# Designing a nanobody against Spiroplasma ATP synthase subunit epsilon

The target, F0F1 ATP synthase subunit epsilon from Spiroplasma: MQLTKLKIITPDEIYIDDLEVEYVNVRTADGQITVYANHSPVVSTLLIGDMKYEINGVIKYIHLHRGIIQVSKDQVKILTQRLYEVNEKGQRIKK

The starting nanobody: QVQLQESGGGLVQAGGSLRLSCAASGFFVSDSDVGWYRQAPGKEREFVAAIIEEGKRYYADSVKGRFTISRDNAKNTVYLQMNSLKPEDTAVYYCAAVAMEKRTLRQYWGQGTQVTVSS

Predicted structure:
Amino acid sequence: MQLTKLKIITPDEIYIDDLEVEYVNVRTADGQITVYANHSPVVSTLLIGDMKYEINGVIKYIHLHRGIIQVSKDQVKILTQRLYEVNEKGQRIKK
Amino acid sequence: QVQLQESGGGLVQAGGSLRLSCAASGFFVSDSDVGWYRQAPGKEREFVAAIIEEGKRYYADSVKGRFTISRDNAKNTVYLQMNSLKPEDTAVYYCAAVAMEKRTLRQYWGQGTQVTVSS
């Protein structure tokens, strides 16, 4: 499966920088979308809630606050006010 | 500087075994998610196995029961034990790691090691 690059940015830092992921699933004001490589361009507002992505065969979950998502052919860029990692049940995991 | 170096590839007959090694420098494998991908000629790179920081192991369906991923924190090395090899397992095998560097998650790749399984 062709991979797409994920970048996630907060005001304080670049949290994820160009991880090659299989897909990104995120809730937007225009609906919940799953983005694979070569997805059509999208610019949308994020809903507060959990996103997920798959890397190295492992699904990771992140709770996102307000922000935007920008999708291009080979990149998914998320700008969010803040975030924290969660498990598949949505419970905050450390750090 | 982060580096991953694969070794242990080679030519083996079907039914045989190989153990791949991925030696890491510049970060600790115990603090990272590390995995293996493979790419056969004319095909897309596909996931094989991973071990996450917490120690849980993941496998592609095509290798479950035949391949085992493990790590040795003292040697900072991740292994892929490949048993009951099939010609379909012929590919270049790449080690990949996701590690935190200065509060940023980044992905790193090794150079790859060739595995050829003859029938």

The site includes the target's largely acidic and hydrophobic stretch from Glu13 to Glu20, met by the binder's CDR3 loop, and the target's turn around Asn56, met by the framework and CDR2. Numbering is sequential along each chain, and residues belong to the binder unless assigned to the target.

All structures and binding effects here are computed, not measured. Each variant is compared with the parent sequence, the best design up to that point.

## Variant 1

Aspartate 33 to glutamate, arginine 103 to histidine and arginine 106 to lysine replace salt-bridge partners of target Lys60, Glu13 and Asp17, respectively. Do they improve affinity?

No, predicted affinity is poorer, and no reliable binding mode emerges. Histidine is mostly neutral, which may weaken attraction to target Glu13.

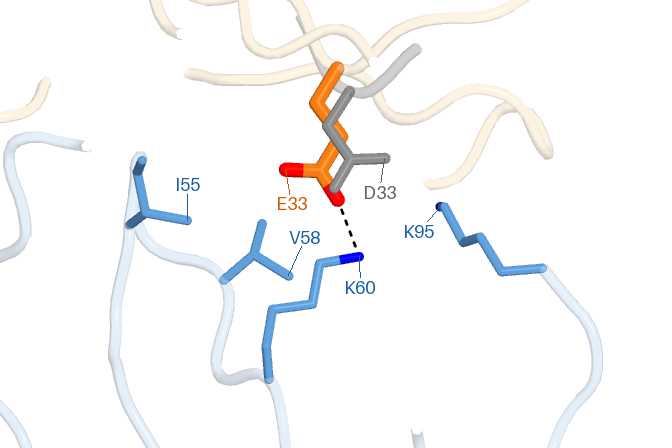
Aspartate 33 (old side chain, gray) to glutamate (new, orange) near target Val58 and Lys60 (blue). These views use one predicted model apiece and draw its polar contacts as dashes; the text follows the consensus of the predictions, so the two can differ.

## Variant 2

Thr104 hydrogen-bonds to the target's Ile14 backbone, while Leu105 pairs its backbone with target Tyr15 and Asp17. Does threonine 104 to valine with leucine 105 to threonine make a better binder?

No, it is predicted to be far worse, and its placement is uncertain. Losing a hydroxyl at 104 and hydrophobic bulk at 105 could loosen the strand pairing.

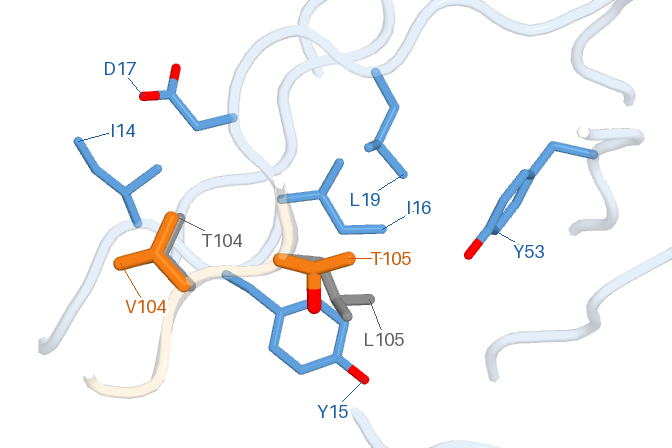
Threonine 104 to valine and leucine 105 to threonine beside target Ile14 through Asp17.

## Variant 3

Tyr58 rests against target Val58, and Thr104 and Leu105 grip the target strand. How do tyrosine 58 to glutamate, threonine 104 to asparagine and leucine 105 to glycine affect complex formation?

It is predicted to be strongly disfavoured. There is no dependable structure, but glycine's flexibility and missing side chain may unsettle CDR3.

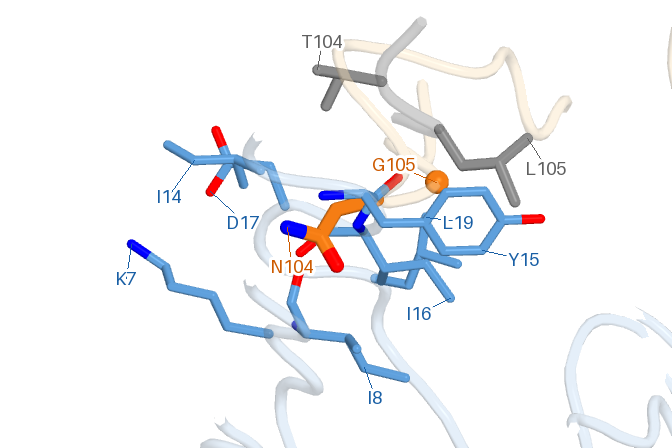
Threonine 104 to asparagine and leucine 105 to glycine, overlaid on the parent's pose near target Ile14 through Asp17.

## Variant 4

Asp33 and Arg103 pair with target Lys60 and Glu13, and Ala96 grazes target Asn56. Do aspartate 33 to glutamate, alanine 96 to leucine and arginine 103 to aspartate improve affinity?

No, computed affinity is far poorer. The contacts are uncertain, though the reversed charge at 103 plausibly repels target Glu13.

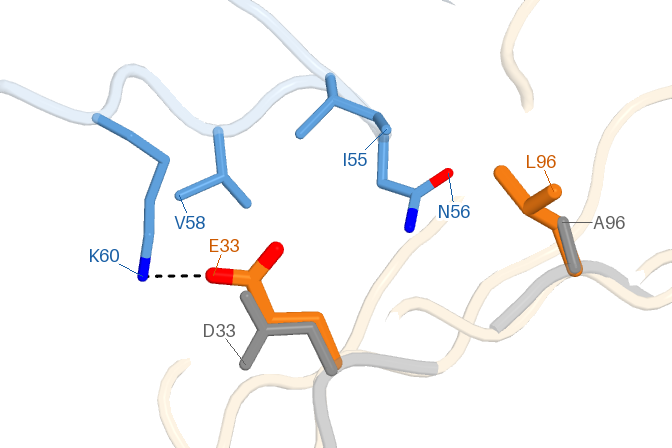
Aspartate 33 to glutamate and alanine 96 to leucine near target Asn56 and Lys60.

## Variant 5

Met100 and Leu105 lie against target Tyr15, and Gln107 hydrogen-bonds to the target's Glu20 backbone. Is the variant with methionine 100 to glutamate, leucine 105 to valine and glutamine 107 to phenylalanine the better binder?

No, it is predicted far worse, with no settled geometry. Added negative charge may suit this acidic surface poorly, and phenylalanine cannot supply glutamine's hydrogen bond.

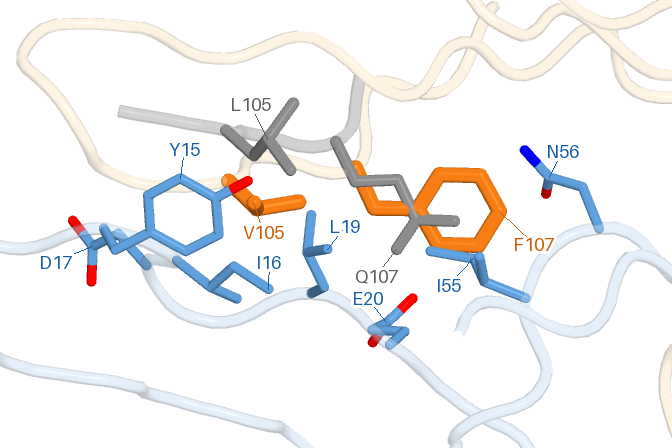
Leucine 105 to valine and glutamine 107 to phenylalanine, overlaid on the parent's pose near target Ile16, Leu19 and Glu20.

## Variant 6

Arginine 103 to glutamine, threonine 104 to phenylalanine and arginine 106 to histidine replace the partners of target Glu13, Ile14 and Asp17. What happens to complex formation?

It is predicted to be strongly disfavoured, so the starting design remains the parent sequence. The variant cannot be placed reliably, perhaps because it sheds positive charges and a hydroxyl together.

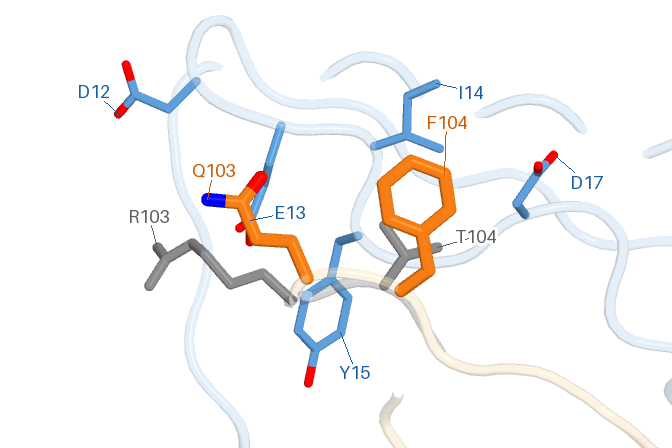
Arginine 103 to glutamine and threonine 104 to phenylalanine near target Glu13 and Ile14.

## Variant 7

Glu53 makes no lasting contact, Tyr58 touches target Val58, and Met100 touches target Tyr15. Do glutamate 53 to alanine, tyrosine 58 to asparagine and methionine 100 to arginine improve affinity?

Yes, predicted affinity is far better, and this becomes the parent sequence. Asn58 hydrogen-bonds to the target's Asn56 backbone and sits against target Gly57. Arg100 still lies on target Tyr15 and adds a salt bridge to target Glu85. Both new polar contacts probably help, while Ala53, still without a steady partner, removes a negative charge. No edit's contribution is isolated.

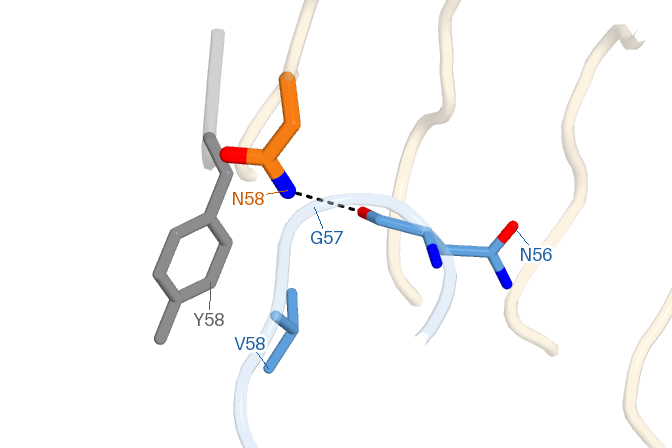
Tyrosine 58 to asparagine beside target Asn56, Gly57 and Val58.

## Variant 8

Gly35 brushes target Asn56, and Arg103 pairs with target Glu13. Does glycine 35 to tyrosine with arginine 103 to lysine make a better binder?

No, it is predicted comparable and is not kept. Tyr35 reaches target Ile55 and Val58, while Lys103 touches target Glu13 without the salt bridge. Framework contacts with target Gln2, Leu3 and Gly57 disappear. Gains and losses may cancel.

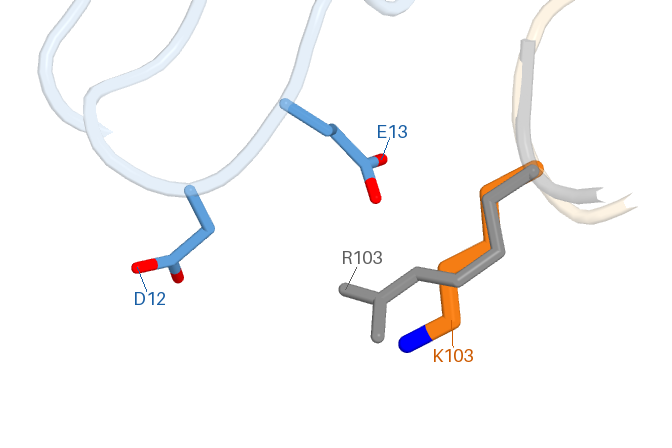
Arginine 103 to lysine near target Asp12 and Glu13.

## Variant 9

In the parent sequence, Ala50 meets target Asn56, Leu105 target Ile16 and Leu19, and Arg106 target Asp17. How do alanine 50 to histidine, leucine 105 to valine and arginine 106 to histidine affect complex formation?

It is predicted to be strongly disfavoured. His50 shifts to target Val58, Val105 keeps the backbone pairing but misses target Leu19, and His106 makes no salt bridge. Shorter reach and lost charge are likely costs.

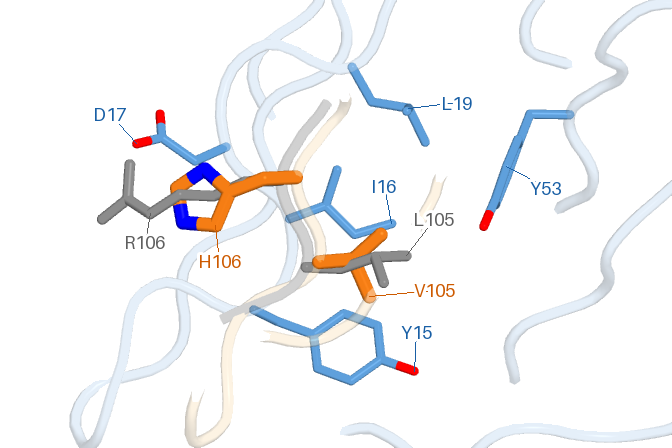
Leucine 105 to valine and arginine 106 to histidine near target Ile16, Asp17 and Leu19.

## Variant 10

Ala50 contacts target Asn56, and Arg100 engages target Tyr15 and Glu85. Do alanine 50 to histidine and arginine 100 to phenylalanine improve affinity?

No, modelled affinity is poorer. His50 touches target Asn56 and Val58. Phe100 retains contact with target Tyr15 but cannot pair with target Glu85, suggesting that charge matters here, although His50 may share the blame.

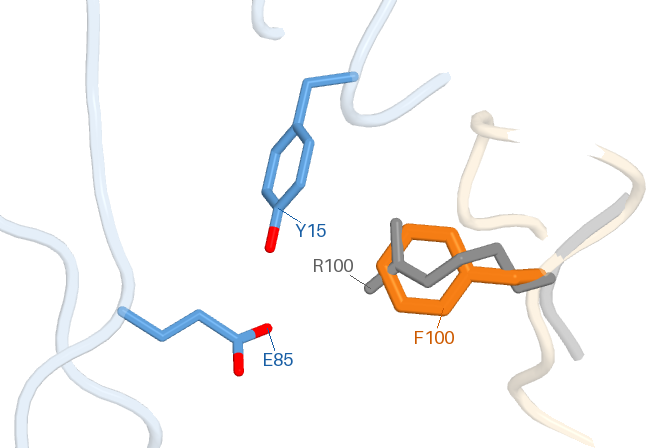
Arginine 100 to phenylalanine near target Tyr15 and Glu85.

## Variant 11

Asp33 now only skims target Asn56 and Lys60, while Leu105 lies on target Ile16 and Leu19. Is aspartate 33 to alanine with leucine 105 to isoleucine better for binding?

No, it is predicted comparable, and the parent sequence stays. Ala33 remains marginal, while Ile105 preserves leucine's contacts and also leans on target Tyr15. An equally large aliphatic side chain seems sufficient.

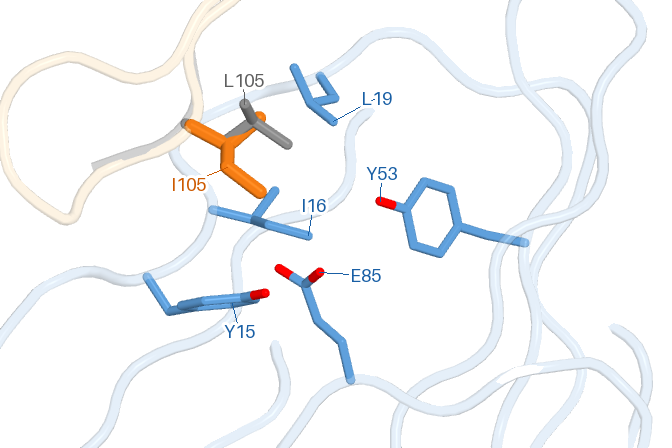
Leucine 105 to isoleucine beside target Tyr15, Ile16 and Leu19.

## Variant 12

Aspartate 33 to tryptophan enlarges a residue on the fringe of target Lys60, and arginine 103 to phenylalanine replaces target Glu13's partner. How does complex formation respond?

It is predicted to be strongly disfavoured. Trp33 meets target Ile55 and Lys60, and Phe103 touches target Glu13 without a salt bridge. A nonpolar ring probably suits that carboxylate poorly, though tryptophan's bulk may also hurt.

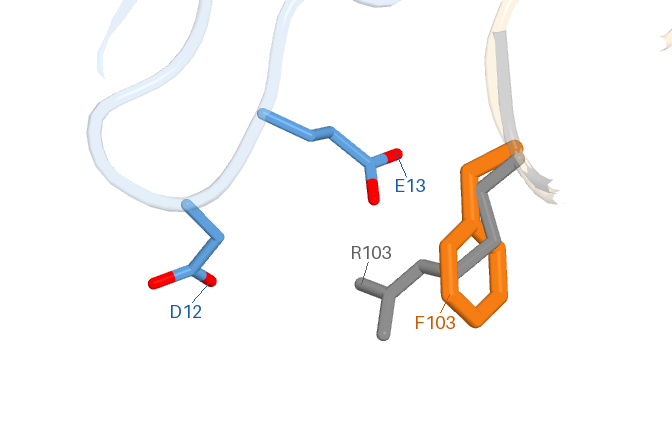
Arginine 103 to phenylalanine near target Asp12 and Glu13.

## Variant 13

Asn58 bonds to the target's Asn56 backbone, and Val98 lightly touches target Ile55 and Asn56. Do asparagine 58 to glutamate and valine 98 to isoleucine improve affinity?

No, predicted affinity is far poorer. Ile98 gains packing against target Leu19 and Ile55, but Glu58 moves to target Val58 and loses the hydrogen bond. Glutamate lacks asparagine's donor group, which may explain the drop.

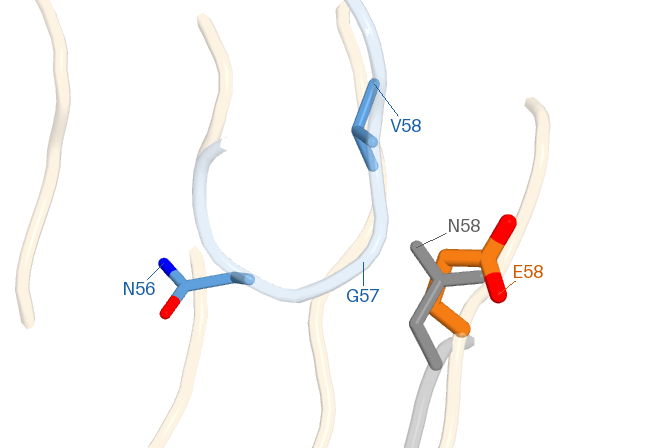
Asparagine 58 to glutamate beside target Asn56, Gly57 and Val58.

## Variant 14

Ala50 sits against target Asn56, and Gln107 contacts target Leu19 and the Glu20 backbone. Does alanine 50 to arginine with glutamine 107 to aspartate make a better binder?

No, it is predicted far worse. Arg50 hydrogen-bonds to the target's Ile55 backbone. Asp107 keeps glutamine's contacts but puts negative charge beside target Glu20. Repulsion there, or crowding at 50, could outweigh the added bonding.

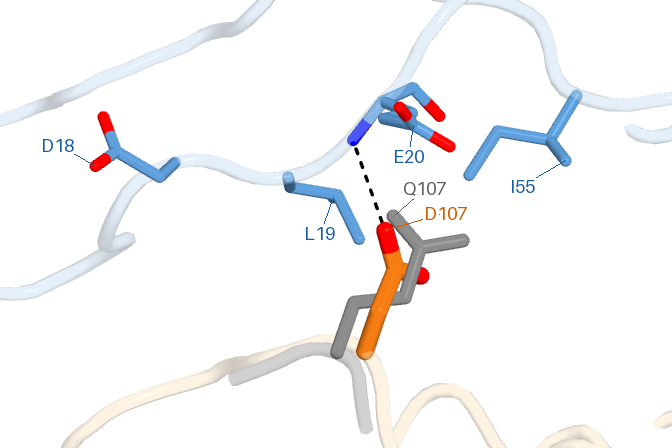
Glutamine 107 to aspartate near target Leu19 and Glu20.

## Variant 15

Asn58 holds the target's Asn56 turn, and Arg100 spans target Tyr15 and Glu85. What do asparagine 58 to aspartate and arginine 100 to lysine do to complex formation?

It is predicted to be strongly disfavoured. Asp58 loses the backbone hydrogen bond, while Lys100 keeps the salt bridge but leaves target Tyr15. Similar shape or charge apparently cannot replace the amide and the flat guanidinium together.

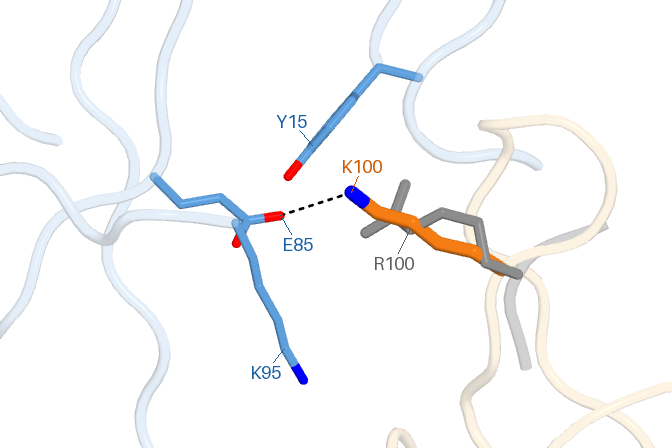
Arginine 100 to lysine near target Tyr15 and Glu85.

## Variant 16

Asparagine 58 to glutamine and valine 98 to proline alter residues by target Asn56, and leucine 105 to tyrosine alters the contact with target Ile16 and Leu19. Does affinity improve?

No, computed affinity is far poorer, with no trustworthy arrangement of the complex. Proline may distort CDR3, and the larger side chains may fit badly.

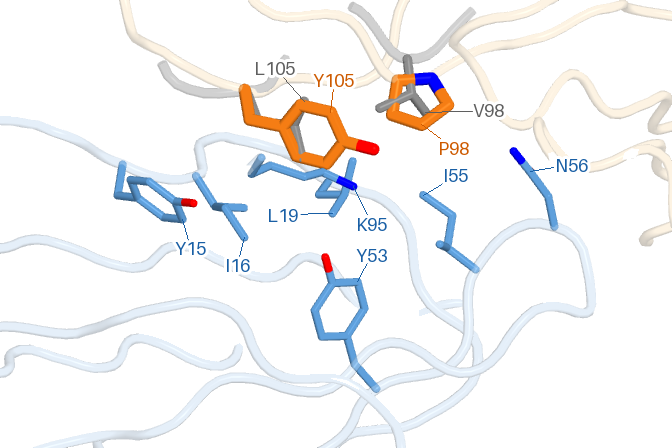
Valine 98 to proline and leucine 105 to tyrosine near target Ile16, Leu19 and Ile55.

## Variant 17

Threonine 104 to alanine, leucine 105 to tyrosine and arginine 106 to glutamine change the segment lining target Ile14 through Leu19. Is this the better binder?

No, it is predicted far worse. Tyr105 keeps the backbone pairing and hydrogen-bonds to target Glu85, but leaves target Leu19. The bond to target Ile14, the salt bridge to target Asp17 and Asn58's hydrogen bond all vanish, probably outweighing that gain.

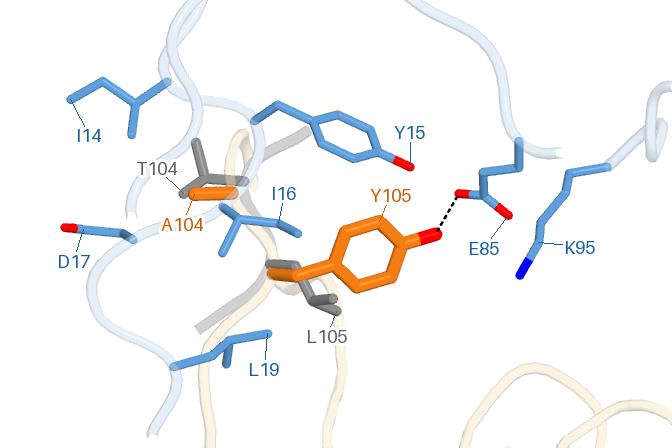
Threonine 104 to alanine and leucine 105 to tyrosine near target Ile14, Leu19 and Glu85.

## Variant 18

Ala50 and Asn58 both engage target Asn56. How do alanine 50 to valine and asparagine 58 to serine affect complex formation?

It is predicted to be strongly disfavoured. Both new residues make only glancing contact. Serine may be too short for the backbone hydrogen bond, and valine may hold the turn away.

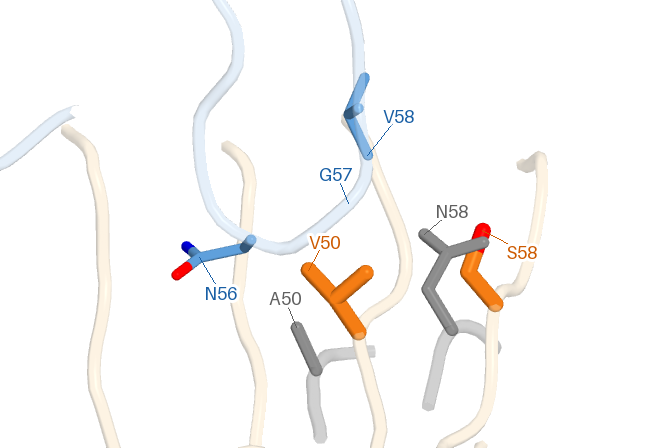
Alanine 50 to valine and asparagine 58 to serine beside target Asn56 through Val58.

## Variant 19

Ile52 rests on target Val58, and Ala99 has no consistent target partner. Do isoleucine 52 to leucine and alanine 99 to leucine improve affinity?

Yes, predicted affinity is better, and both edits are kept. Leu52 still meets target Val58, Leu99 finds no steady contact, and Arg106 loses packing against target Asp17 while keeping its salt bridge. These contacts do not explain the gain.

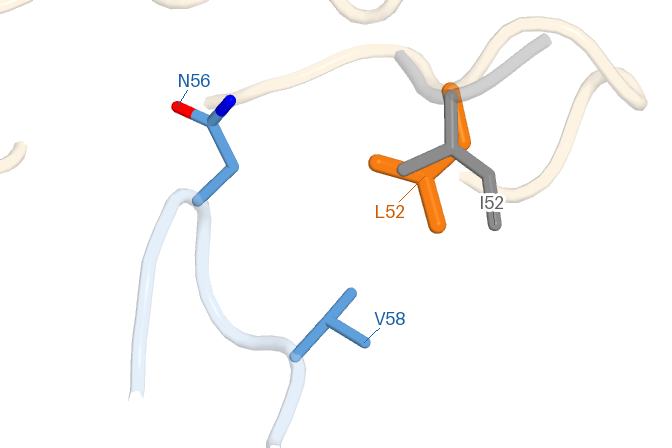
Isoleucine 52 to leucine near target Asn56 and Val58.

## Which design comes out best?

Variant 19 is predicted to bind far better than the start. It carries isoleucine 52 to leucine, glutamate 53 to alanine, tyrosine 58 to asparagine, alanine 99 to leucine and methionine 100 to arginine.

Its sequence: QVQLQESGGGLVQAGGSLRLSCAASGFFVSDSDVGWYRQAPGKEREFVAAILAEGKRNYADSVKGRFTISRDNAKNTVYLQMNSLKPEDTAVYYCAAVLREKRTLRQYWGQGTQVTVSS

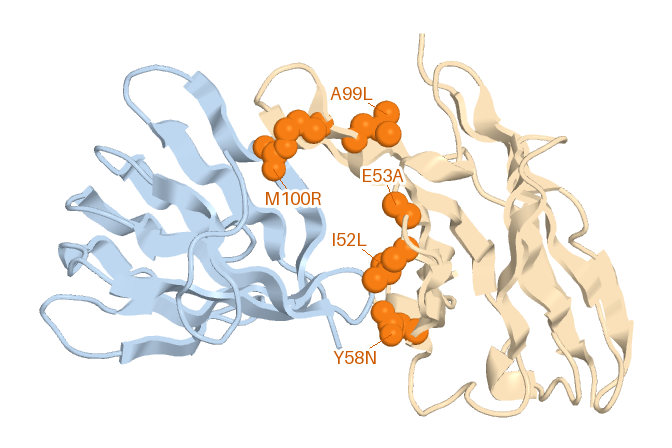
The whole complex, with the target pale blue, the binder pale orange and side chains that differ from the start as orange spheres.

## What does this target want from a binder?

The predictions favour a CDR3 that pairs with the backbone of target Tyr15 and Asp17, with leucine or isoleucine at 105 covering target Ile16 and Leu19. Neutral polar Thr104 and Gln107 add hydrogen bonds to the target backbone. Arginines at 100, 103 and 106 complement target Glu85, Glu13 and Asp17, and Arg100 also covers target Tyr15.

At the target's Asn56 turn, they favour asparagine at 58, a small Ala50 and an aliphatic Leu52. Framework Tyr37 and Phe47 also hold that turn, while Arg45 and Trp109 meet target Glu20.

They argue against acidic residues at 58 or facing the target's carboxylates, stripping CDR3 of positive charge, losing the hydroxyl at 104, and smaller or aromatic residues at 105. Because every variant combines edits, these preferences for individual positions remain inferences.